The binding site on this MaoC-like domain-containing protein, from an unclassified Candidatus Rokubacteria organism, poses a mixed chemical problem. It presents backbone groups along a β-strand, hydrophobic side chains on helices and loops, and scattered charges, and a binder must make up for the water it displaces from the polar groups it covers. All structures and outcomes described here are predictions from a model, and none has been checked by experiment.

Target sequence: MTGRTIDELVIGDRAELTCSINADLVASFVTISGDHNPLHHDAEFAASTSFGEPIAPGILTAAFISAVIGTELPGPGAVYLSQSLKFLRPVMVNDTITTRVEVTEVIPGRNRVCLRTECVNGRGEPVLTGEAWVMPAKAAQSRERRIEPAVALARAA

Starting design, a 65-residue minibinder: VVVARADDDGTLTIFFGGSNPDRSFFDDIDDDELERRPQSATLRDVLRAAREALRENPAAAKYFN

Here is the predicted structure of the unmutated complex.
């Protein structure tokens, strides 16, 4: 199913997804990314840091922004152009993250949409904020090339 | 190509698909080319670009790791 086109996007449109960042997900991130930082999985190492316990990689948390954008708003066929990120709090392994996006600007002549993005933890505290620029799918483009692995990785970012 | 920029206010920005942080973001992108031949970016490329940018601005690095 193709997501919304530029003409189907309105300032104030919103979407969100909630997921848990468990140890299995972090292990998958290590495998895919090569990020072997023991801070993410080694309890003794983490205990020696100011965090005290393993924390989720910031980019893994950011990947859920890509998930909302690519599956919900604008949805399938959207192309990620840029993402600004401000990391506000650590995300502990096994925390719940709710990722929200909201349309803040629509530029039909350039086929661009701007989304305010944020992640909040299970206590409602913001952990990540930012802004995404995205190119929505065009009408009648469902047979065009899909961004299979690269879009998934960009969404993970 | 993935590039990143870390700003003095602690913001890290990732640019995908050949966008350029030093130029007008919208004028450097060929929309038709992106639709026909999507740019590939690995998670390793994103992390490399982010780490390079954060080396110059450690404030944006807080909680990135």
């Amino acid at each position: 199913m193709t997501g919304r086109t530029i003409d189907e996007l309105v300032i104030g449109d919103r979407a969100e997804l909630t997921c848990s960042i468990n140890a299995d997900l972090v292990a998958s991130f290590v495998t895919i990314s090569g990020d072997h930082n023991p801070l993410h999985h080694d309890a003794e190492f983490a205990a020696s840091t100011s965090f005290g316990e393993p924390i989720a990689p910031g980019i893994l948390t950011a990947a859920f922004i890509s998930a909302v954008i690519g599956t919900e708003l604008p949805g399938p066929g959207a192309v990620y152009l840029s993402q600004s990120l401000k990391f506000l709090r650590p995300v502990m392994v096994n925390d719940t993250i709710t990722t929200r996006v909201e349309v803040t600007e629509v530029i039909p002549g350039r086929n661009r949409v701007c989304l305010r993005t944020e992640c909040v933890n299970g206590r409602g505290e913001p952990v990540l904020t930012g802004e995404a620029w995205v190119m929505p799918a065009k009408a009648a483009q469902s047979r065009e090339r899909r961004i299979e692995p690269a879009v998934a990785l960009a969404r993970a970012a | 190509v993935v590039v990143a920029r870390a700003d003095d206010d602690g913001t890290l920005t990732i640019f995908f698909g050949g966008s350029n942080p030093d130029r007008s973001f919208f004028d450097d992108i060929d929309d038709d080319e992106l639709e026909r031949r999507p740019q590939s970016a690995t998670l390793r490329d994103v992390l490399r670009a982010a780490r390079e940018a954060l080396r110059e601005n450690p404030a944006a690095a807080k909680y990135f790791n």

The binder's second strand pairs with the target strand at L81, Q83 and L85. The following loop and first helix lie near target W133, M135, R110 and R112. The second helix meets target F29, I32, S33 and I59, and the C-terminal loop reaches target G58 and F87. Each round makes three substitutions in the working design, the best so far, and is compared with it. Substitutions always refer to the binder.

Round 1 introduces L12I, R37E and F64T, and the result is a poorer predicted binder. Strand position 12 keeps its backbone hydrogen bond with target L85, and position 37 in the first helix has no steady contact either way. In the C-terminal loop, T64 still touches target F87 but loses the packing on I59 and the backbone bond with G58. The small, polar threonine probably covers this hydrophobic patch less well than phenylalanine.

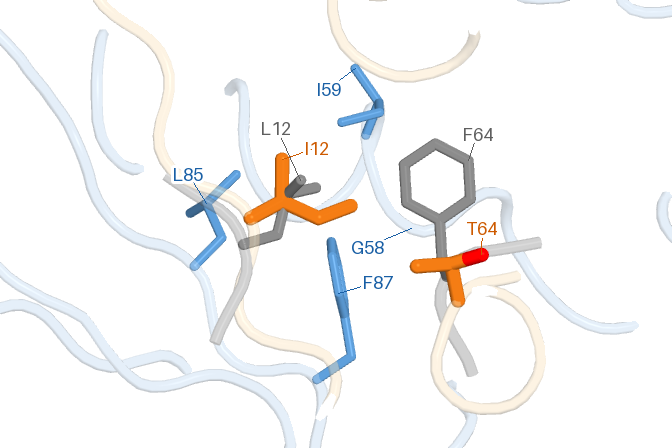
L12I and F64T near target G58, I59, L85 and F87, with old side chains in gray, new ones in orange and target residues in blue. Each close-up shows one of several predicted models, with close polar atoms joined by dashes; the text goes by what most predictions agree on, which may be fewer bonds.

Round 2, with D9S, L12P and P38I, gives a far poorer predicted binder that cannot be placed confidently on the target. Loop residue D9 had a backbone bond to target K86, L12 paired with L85, and P38 in the first helix had no steady contact. Proline lacks an amide hydrogen and fits badly in strands, making L12P a plausible cause.

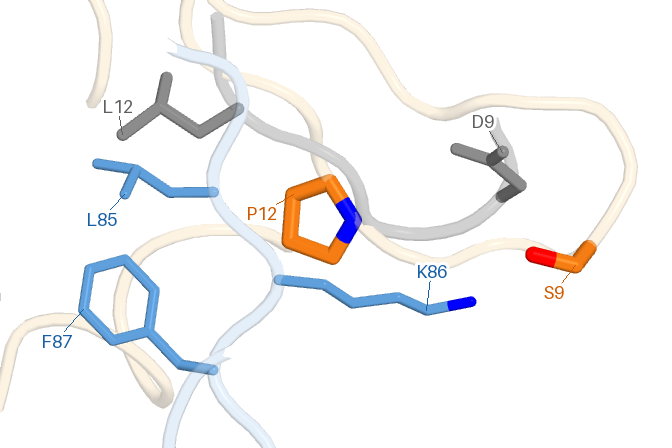
L12P and D9S overlaid on the working design's pose, beside target L85, K86 and F87.

In round 3, D27T, E35I and F64Y leave predicted binding about the same. Y64 reproduces the contacts of phenylalanine with target G58, I59 and F87, suggesting room for a hydroxyl. Loop residue T27 only grazes target R110. In the first helix, I35 trades a salt bridge with target K138 for packing on M135. The working design is unchanged.

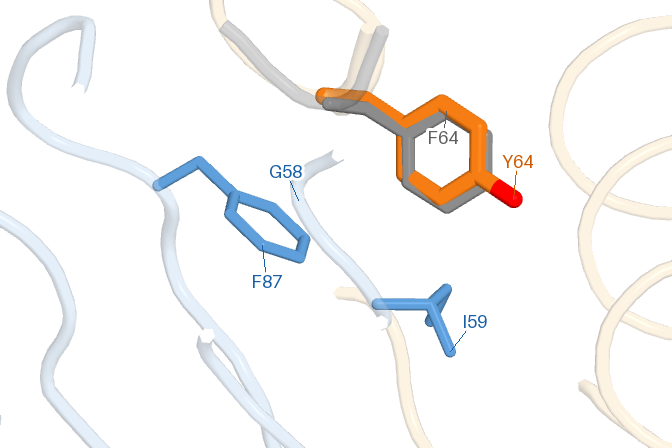
F64Y beside target G58, I59 and F87.

The D9W, V46Y and Y63M variant of round 4 is a far poorer predicted binder, with no reliable bound arrangement. The substitutions affect the loop residue bonded to target K86, a second-helix valine resting on I59, and the C-terminal tyrosine lying against F51, F87, L88, R89 and P90. Crowding at position 46 or loss of the broad ring at 63 could each be responsible.

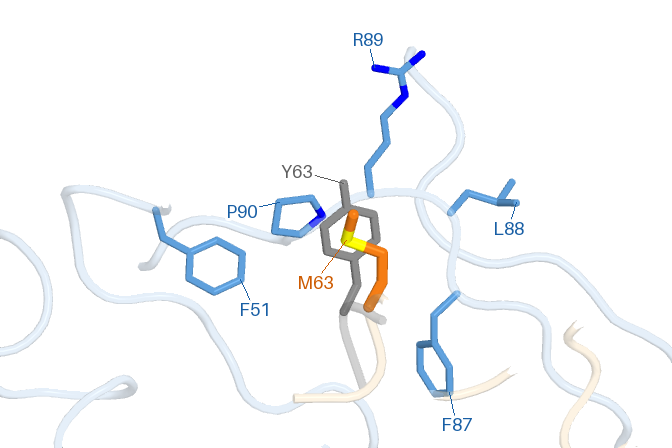
Y63M with target F51, F87, L88, R89 and P90.

Round 5 combines I29D, D31E and Y63D to give a poorer predicted binder. Loop position 29 loses its packing on target L81. In the first helix, E31 keeps the salt bridge to target R112 and gains one to K138, but leaves R110 and M135. D63 retains only F87 from the tyrosine's target partners. Placing carboxylates where side chains packed on largely nonpolar surface is the likely cost.

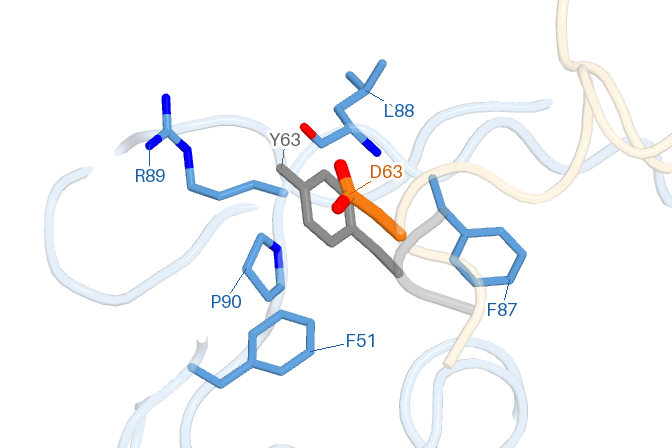
Y63D with target F51, F87, L88, R89 and P90.

With R36Q, L47A and R51Y, round 6 yields a comparable predicted binder, which is not adopted. Position 36 in the first helix stays off the interface. In the second helix, A47 packs on target F29 and S33 instead of I59, which binder A50 now touches. Y51 replaces the salt bridge to target D35 with a hydrogen bond and packing. This helix seems able to resettle around different side chains.

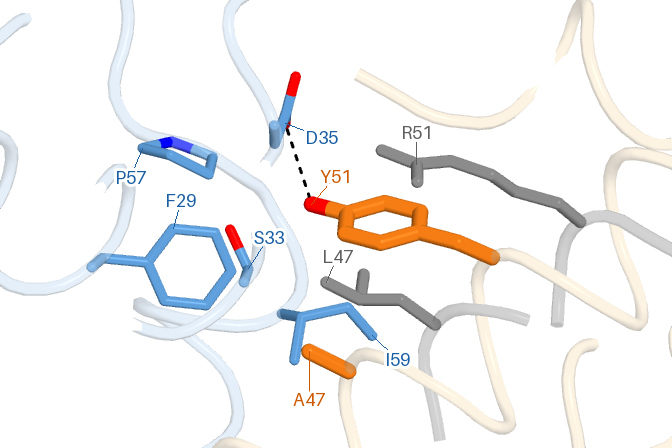
L47A and R51Y near target F29, S33, D35 and I59.

Round 7 tests G10M, D31Y and L47F, producing a poorer predicted binder. Strand position 10 remains marginal to the interface, while F47 keeps target I59 and adds F29 and D35. Y31 packs on target M135 but cannot form the salt bridges to R110 and R112, and binder F25 and F26 lose some packing. The missing negative charge beside the arginines may outweigh the added contact.

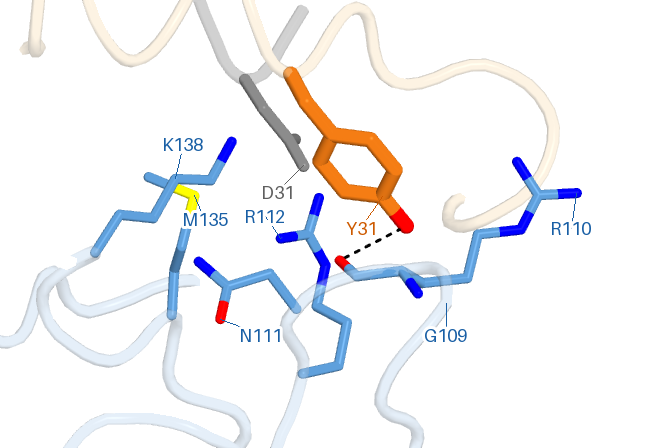
D31Y near target R110, R112, M135 and K138.

In round 8, L12H, L34Y and F64R make a far poorer predicted binder, and the model finds no convincing complex. Previously, L12 paired with target L85, L34 in the first helix packed on M135, and F64 covered I59 and F87. All three become more polar. A charge on the patch at I59 and F87 is likely unfavorable, although its effect is not isolated.

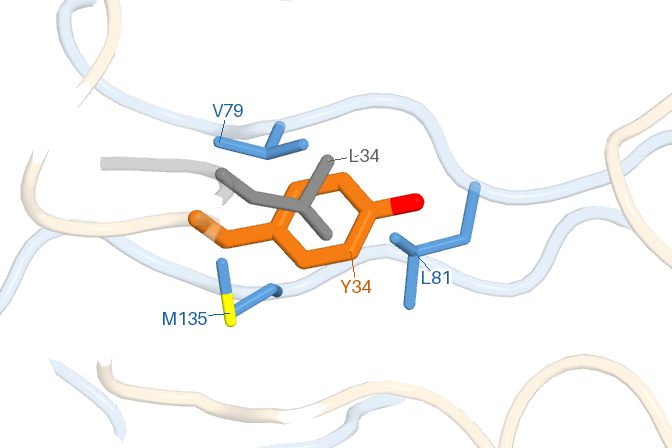
L34Y beside target V79, L81 and M135.

Round 9 brings P38A, Q39R and R44Q, and this variant is a better predicted binder. Positions 38 and 39 in the first helix had no steady contact. Now A38 brushes target V79 and Y80, while R39 packs on V79 and hydrogen-bonds to the G77 backbone. In the second helix, Q44 bonds to the backbone of target I32 in place of S33. Binder L34 and E35 also gain packing on target L81 and V79, so removing the proline may let the first helix sit closer. All three substitutions enter the working design.

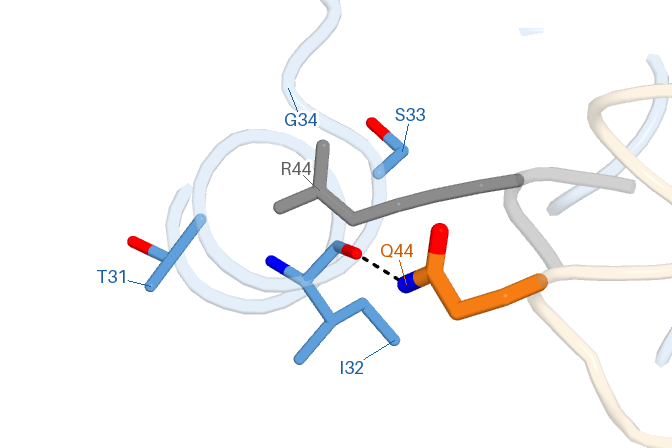
R44Q beside target T31, I32, S33 and G34.

Round 10 applies I14K, D32Q and F64H and returns a far poorer predicted binder whose position on the target is uncertain. Strand residue I14 had paired with target Q83, D32 in the first helix only grazed K138, and F64 packed on I59 and F87. A lysine in the pairing strand and a polar ring at 64 are both plausible liabilities.

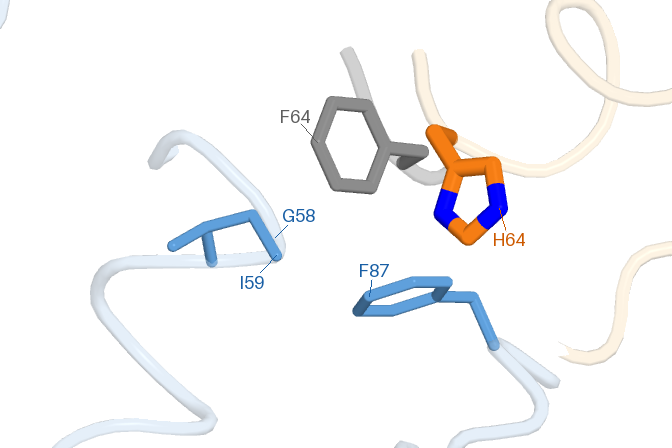
F64H beside target G58, I59 and F87.

The round 11 substitutions, F16N, F26W and Y63W, give a poorer predicted binder. Just beyond the strand, N16 keeps the backbone pairing with target L81 and bonds to the Y80 backbone, but no longer packs on Y80 or S82. Loop residue W26 shifts its packing from target R110 to S82 and W133. W63 keeps the tyrosine's partners and adds a bond to the target F87 backbone. The new hydrogen bonds may not repay the lost nonpolar coverage at 16.

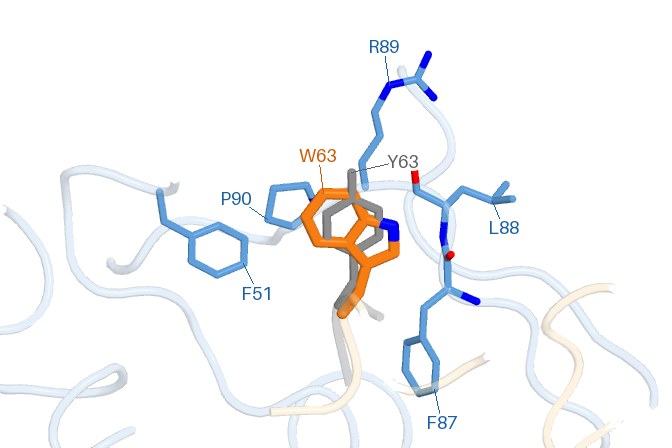
Y63W with target F51, F87, L88, R89 and P90.

In round 12, L12I, F25H and R51K produce neither a better nor a poorer predicted binder. I12 keeps its pairing with target L85 and also packs on it. Loop residue H25 retains target W133, loses L81, and swaps packing on R112 for a backbone bond. K51 gives up a marginal contact with target D35. The apparent tolerance of I12 points toward F64T, or possibly R37E, as the problem in round 1.

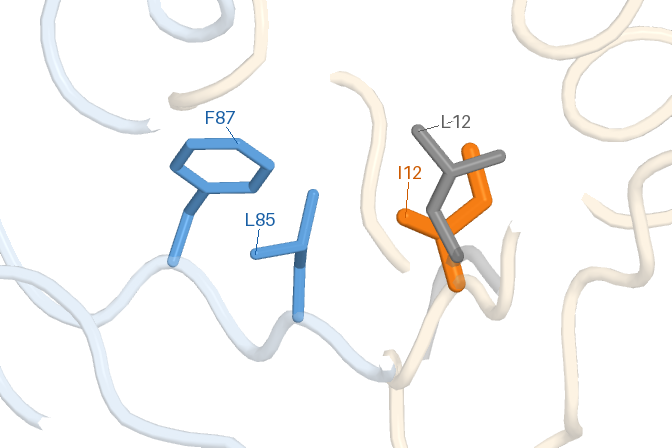
L12I beside target L85 and F87.

Round 13 introduces I14N, F25W and F26Y, yielding a poorer predicted binder. N14 preserves the backbone bond with target Q83, although asparagine favors strands less than isoleucine does. W25 loses the packing on target L81, R112 and W133, and Y26 moves from R110 to L81. The larger rings may displace this loop.

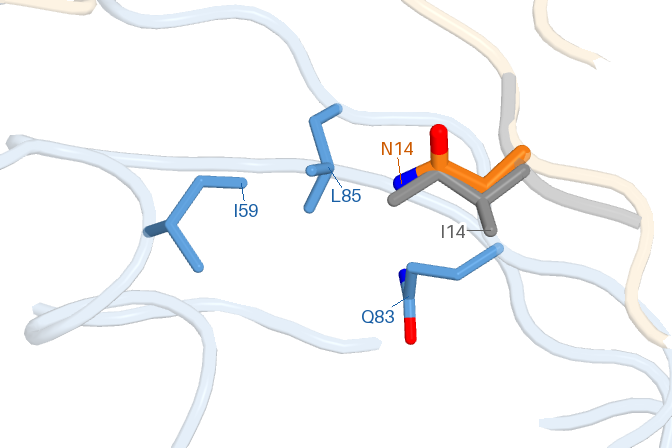
I14N near target I59, Q83 and L85.

Predicted binding after F25L, R39L and N65I in round 14 is essentially unchanged. L25 keeps only target W133, and L39 packs on V79 without the bond to G77. At the C-terminus, where asparagine made only glancing contacts, I65 forms a backbone bond with target G58. That gain may offset the losses, or the lost contacts may matter little.

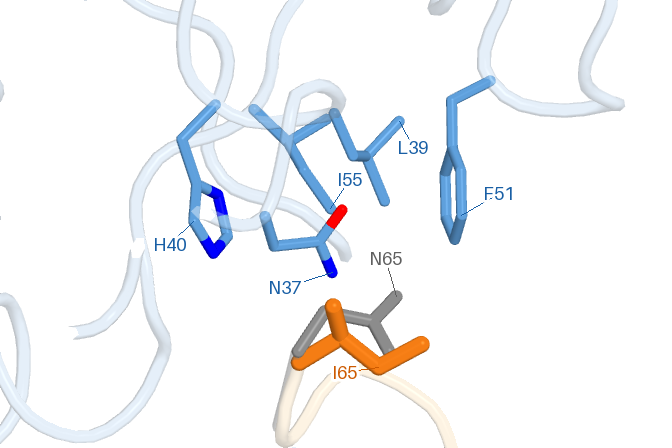
N65I near target N37, L39, H40, F51 and I55.

Round 15 uses methionine throughout, with F16M, F25M and R39M, and gives a similar predicted binder. M16 still pairs with target L81 and packs on it and Y80, as a flexible nonpolar chain can. M25 shifts to target I107 and R110. M39 keeps V79 and loses the G77 bond, again suggesting that this bond is dispensable.

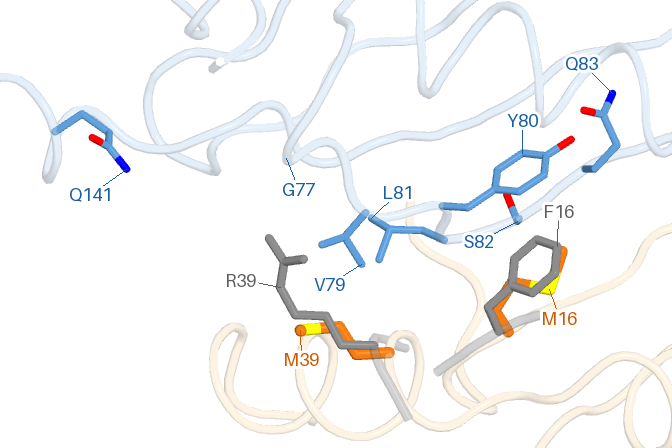
F16M and R39M near target G77, V79, Y80, L81 and S82.

In round 16, R23D, S24V and Q44R make an equivalent predicted binder. In the loop, D23 has no steady contact and V24 just reaches target W133, while binder D27 gains a salt bridge to R110. The restored R44 bonds to the backbone of target I32 and S33. Since this reversal has no evident cost, the gain in round 9 more likely arose at positions 38 and 39.

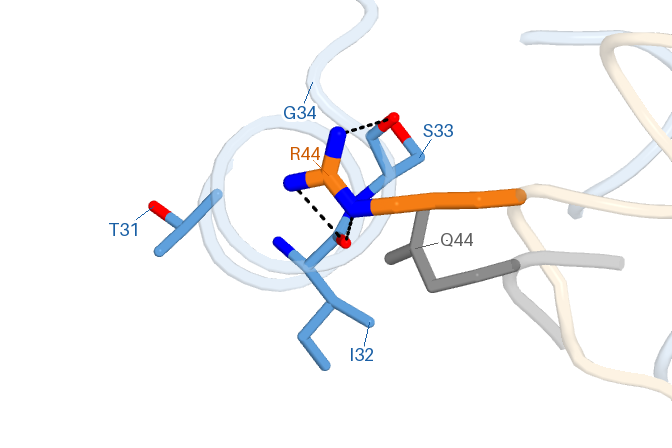
Q44R beside target T31, I32, S33 and G34.

Round 17 combines L43D, R51F and F64Y, and a poorer predicted binder results. In the second helix, D43 loses the packing on target I32, and binder L47 leaves I59, although F51 gains packing on target S33 and D35. Y64 keeps I59 and F87 but loses the backbone bond with G58. Aromatic residues at 51 and 64 were tolerated earlier, so the charge at 43 is the leading suspect.

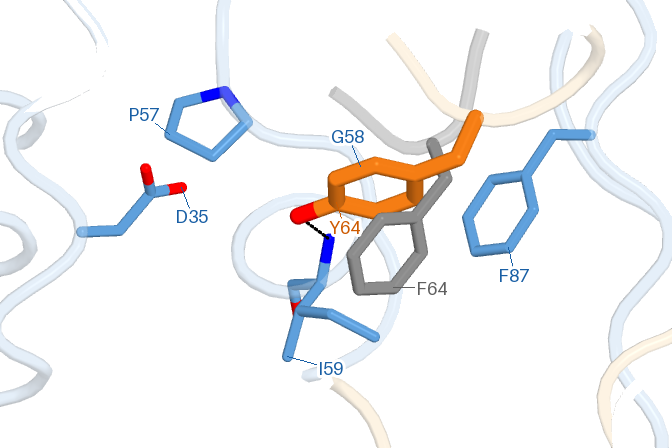
F64Y near target D35, P57, G58, I59 and F87.

With F15L, S24P and F26Q, round 18 gives a better predicted binder. P24 packs on target W133, where serine had no steady contact, and binder F25 gains a backbone bond to R112. Strand residue L15 only skims target S82, on which phenylalanine had packed, and Q26 exchanges its hold on R110 for a light touch on R112. Proline may stiffen the loop in a useful shape, but the contributions cannot be separated. All three are carried forward.

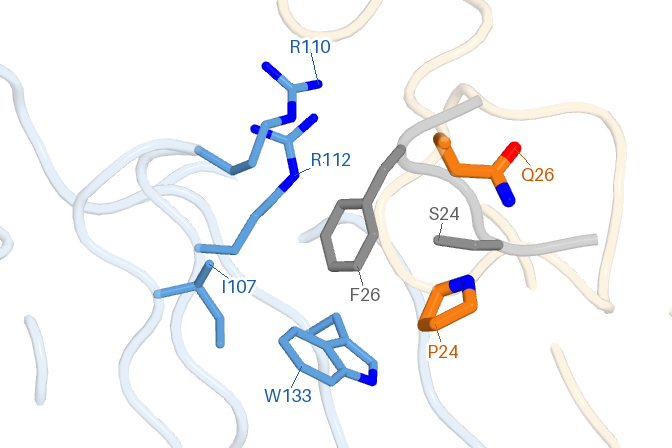
F26Q and S24P near target I107, R110, R112 and W133.

Round 19 tests V3A, I29D and N65Q, giving a poorer predicted binder. Neither position 3 in the first strand nor loop position 29 has a steady target contact before or after, and Q65 remains peripheral. Elsewhere, binder P24 loses target W133, F25 loses I107 and F16 loses Q83. The substituted residues' own contacts do not explain this, and an effect on the binder's fold is possible.

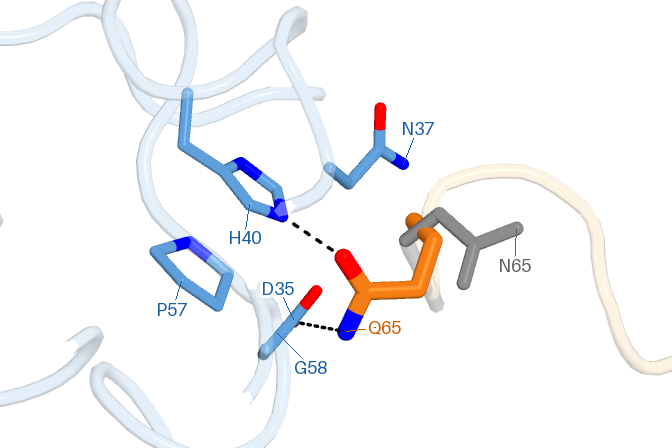
N65Q near target D35, N37, H40, P57 and G58.

The best design overall is that of round 18, carrying F15L, S24P, F26Q, P38A, Q39R and R44Q. It is a far better predicted binder than the starting design, and its interface is modelled with confidence.

Final design: VVVARADDDGTLTILFGGSNPDRPFQDDIDDDELERRARSATLQDVLRAAREALRENPAAAKYFN

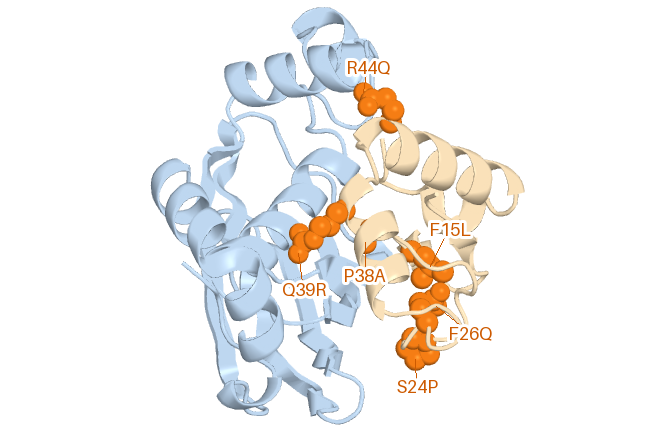
The final complex, with the target in pale blue, the binder in pale orange and side chains that differ from the start as orange spheres.

The predictions favor a binder that pairs its backbone with target L85, Q83 and L81 through nonpolar residues at positions 12, 14 and 16. Leucine or isoleucine suits 12, isoleucine suits 14, and phenylalanine or methionine suits 16. They also favor aromatic residues in the C-terminal loop, with Y63 against target F51 and F87 through P90, and phenylalanine or perhaps tyrosine at 64 over I59 and F87.

Around these anchors, the preferred design places P24 and F25 on target W133, D31 against R110 and R112, and L43 on F29, I32 and S33. Alanine at 38 and a long side chain at 39 accompany closer contact with target V79. Positions 25, 39, 44 and 51 accept some variety.

Because substitutions were made in groups, the cautions are inferences. The predictions argue against proline or polar residues at 12 and 14, small or charged residues at 63 and 64, aspartate at 29 or 43, loss of the acid at 31, and larger rings at 25 and 26.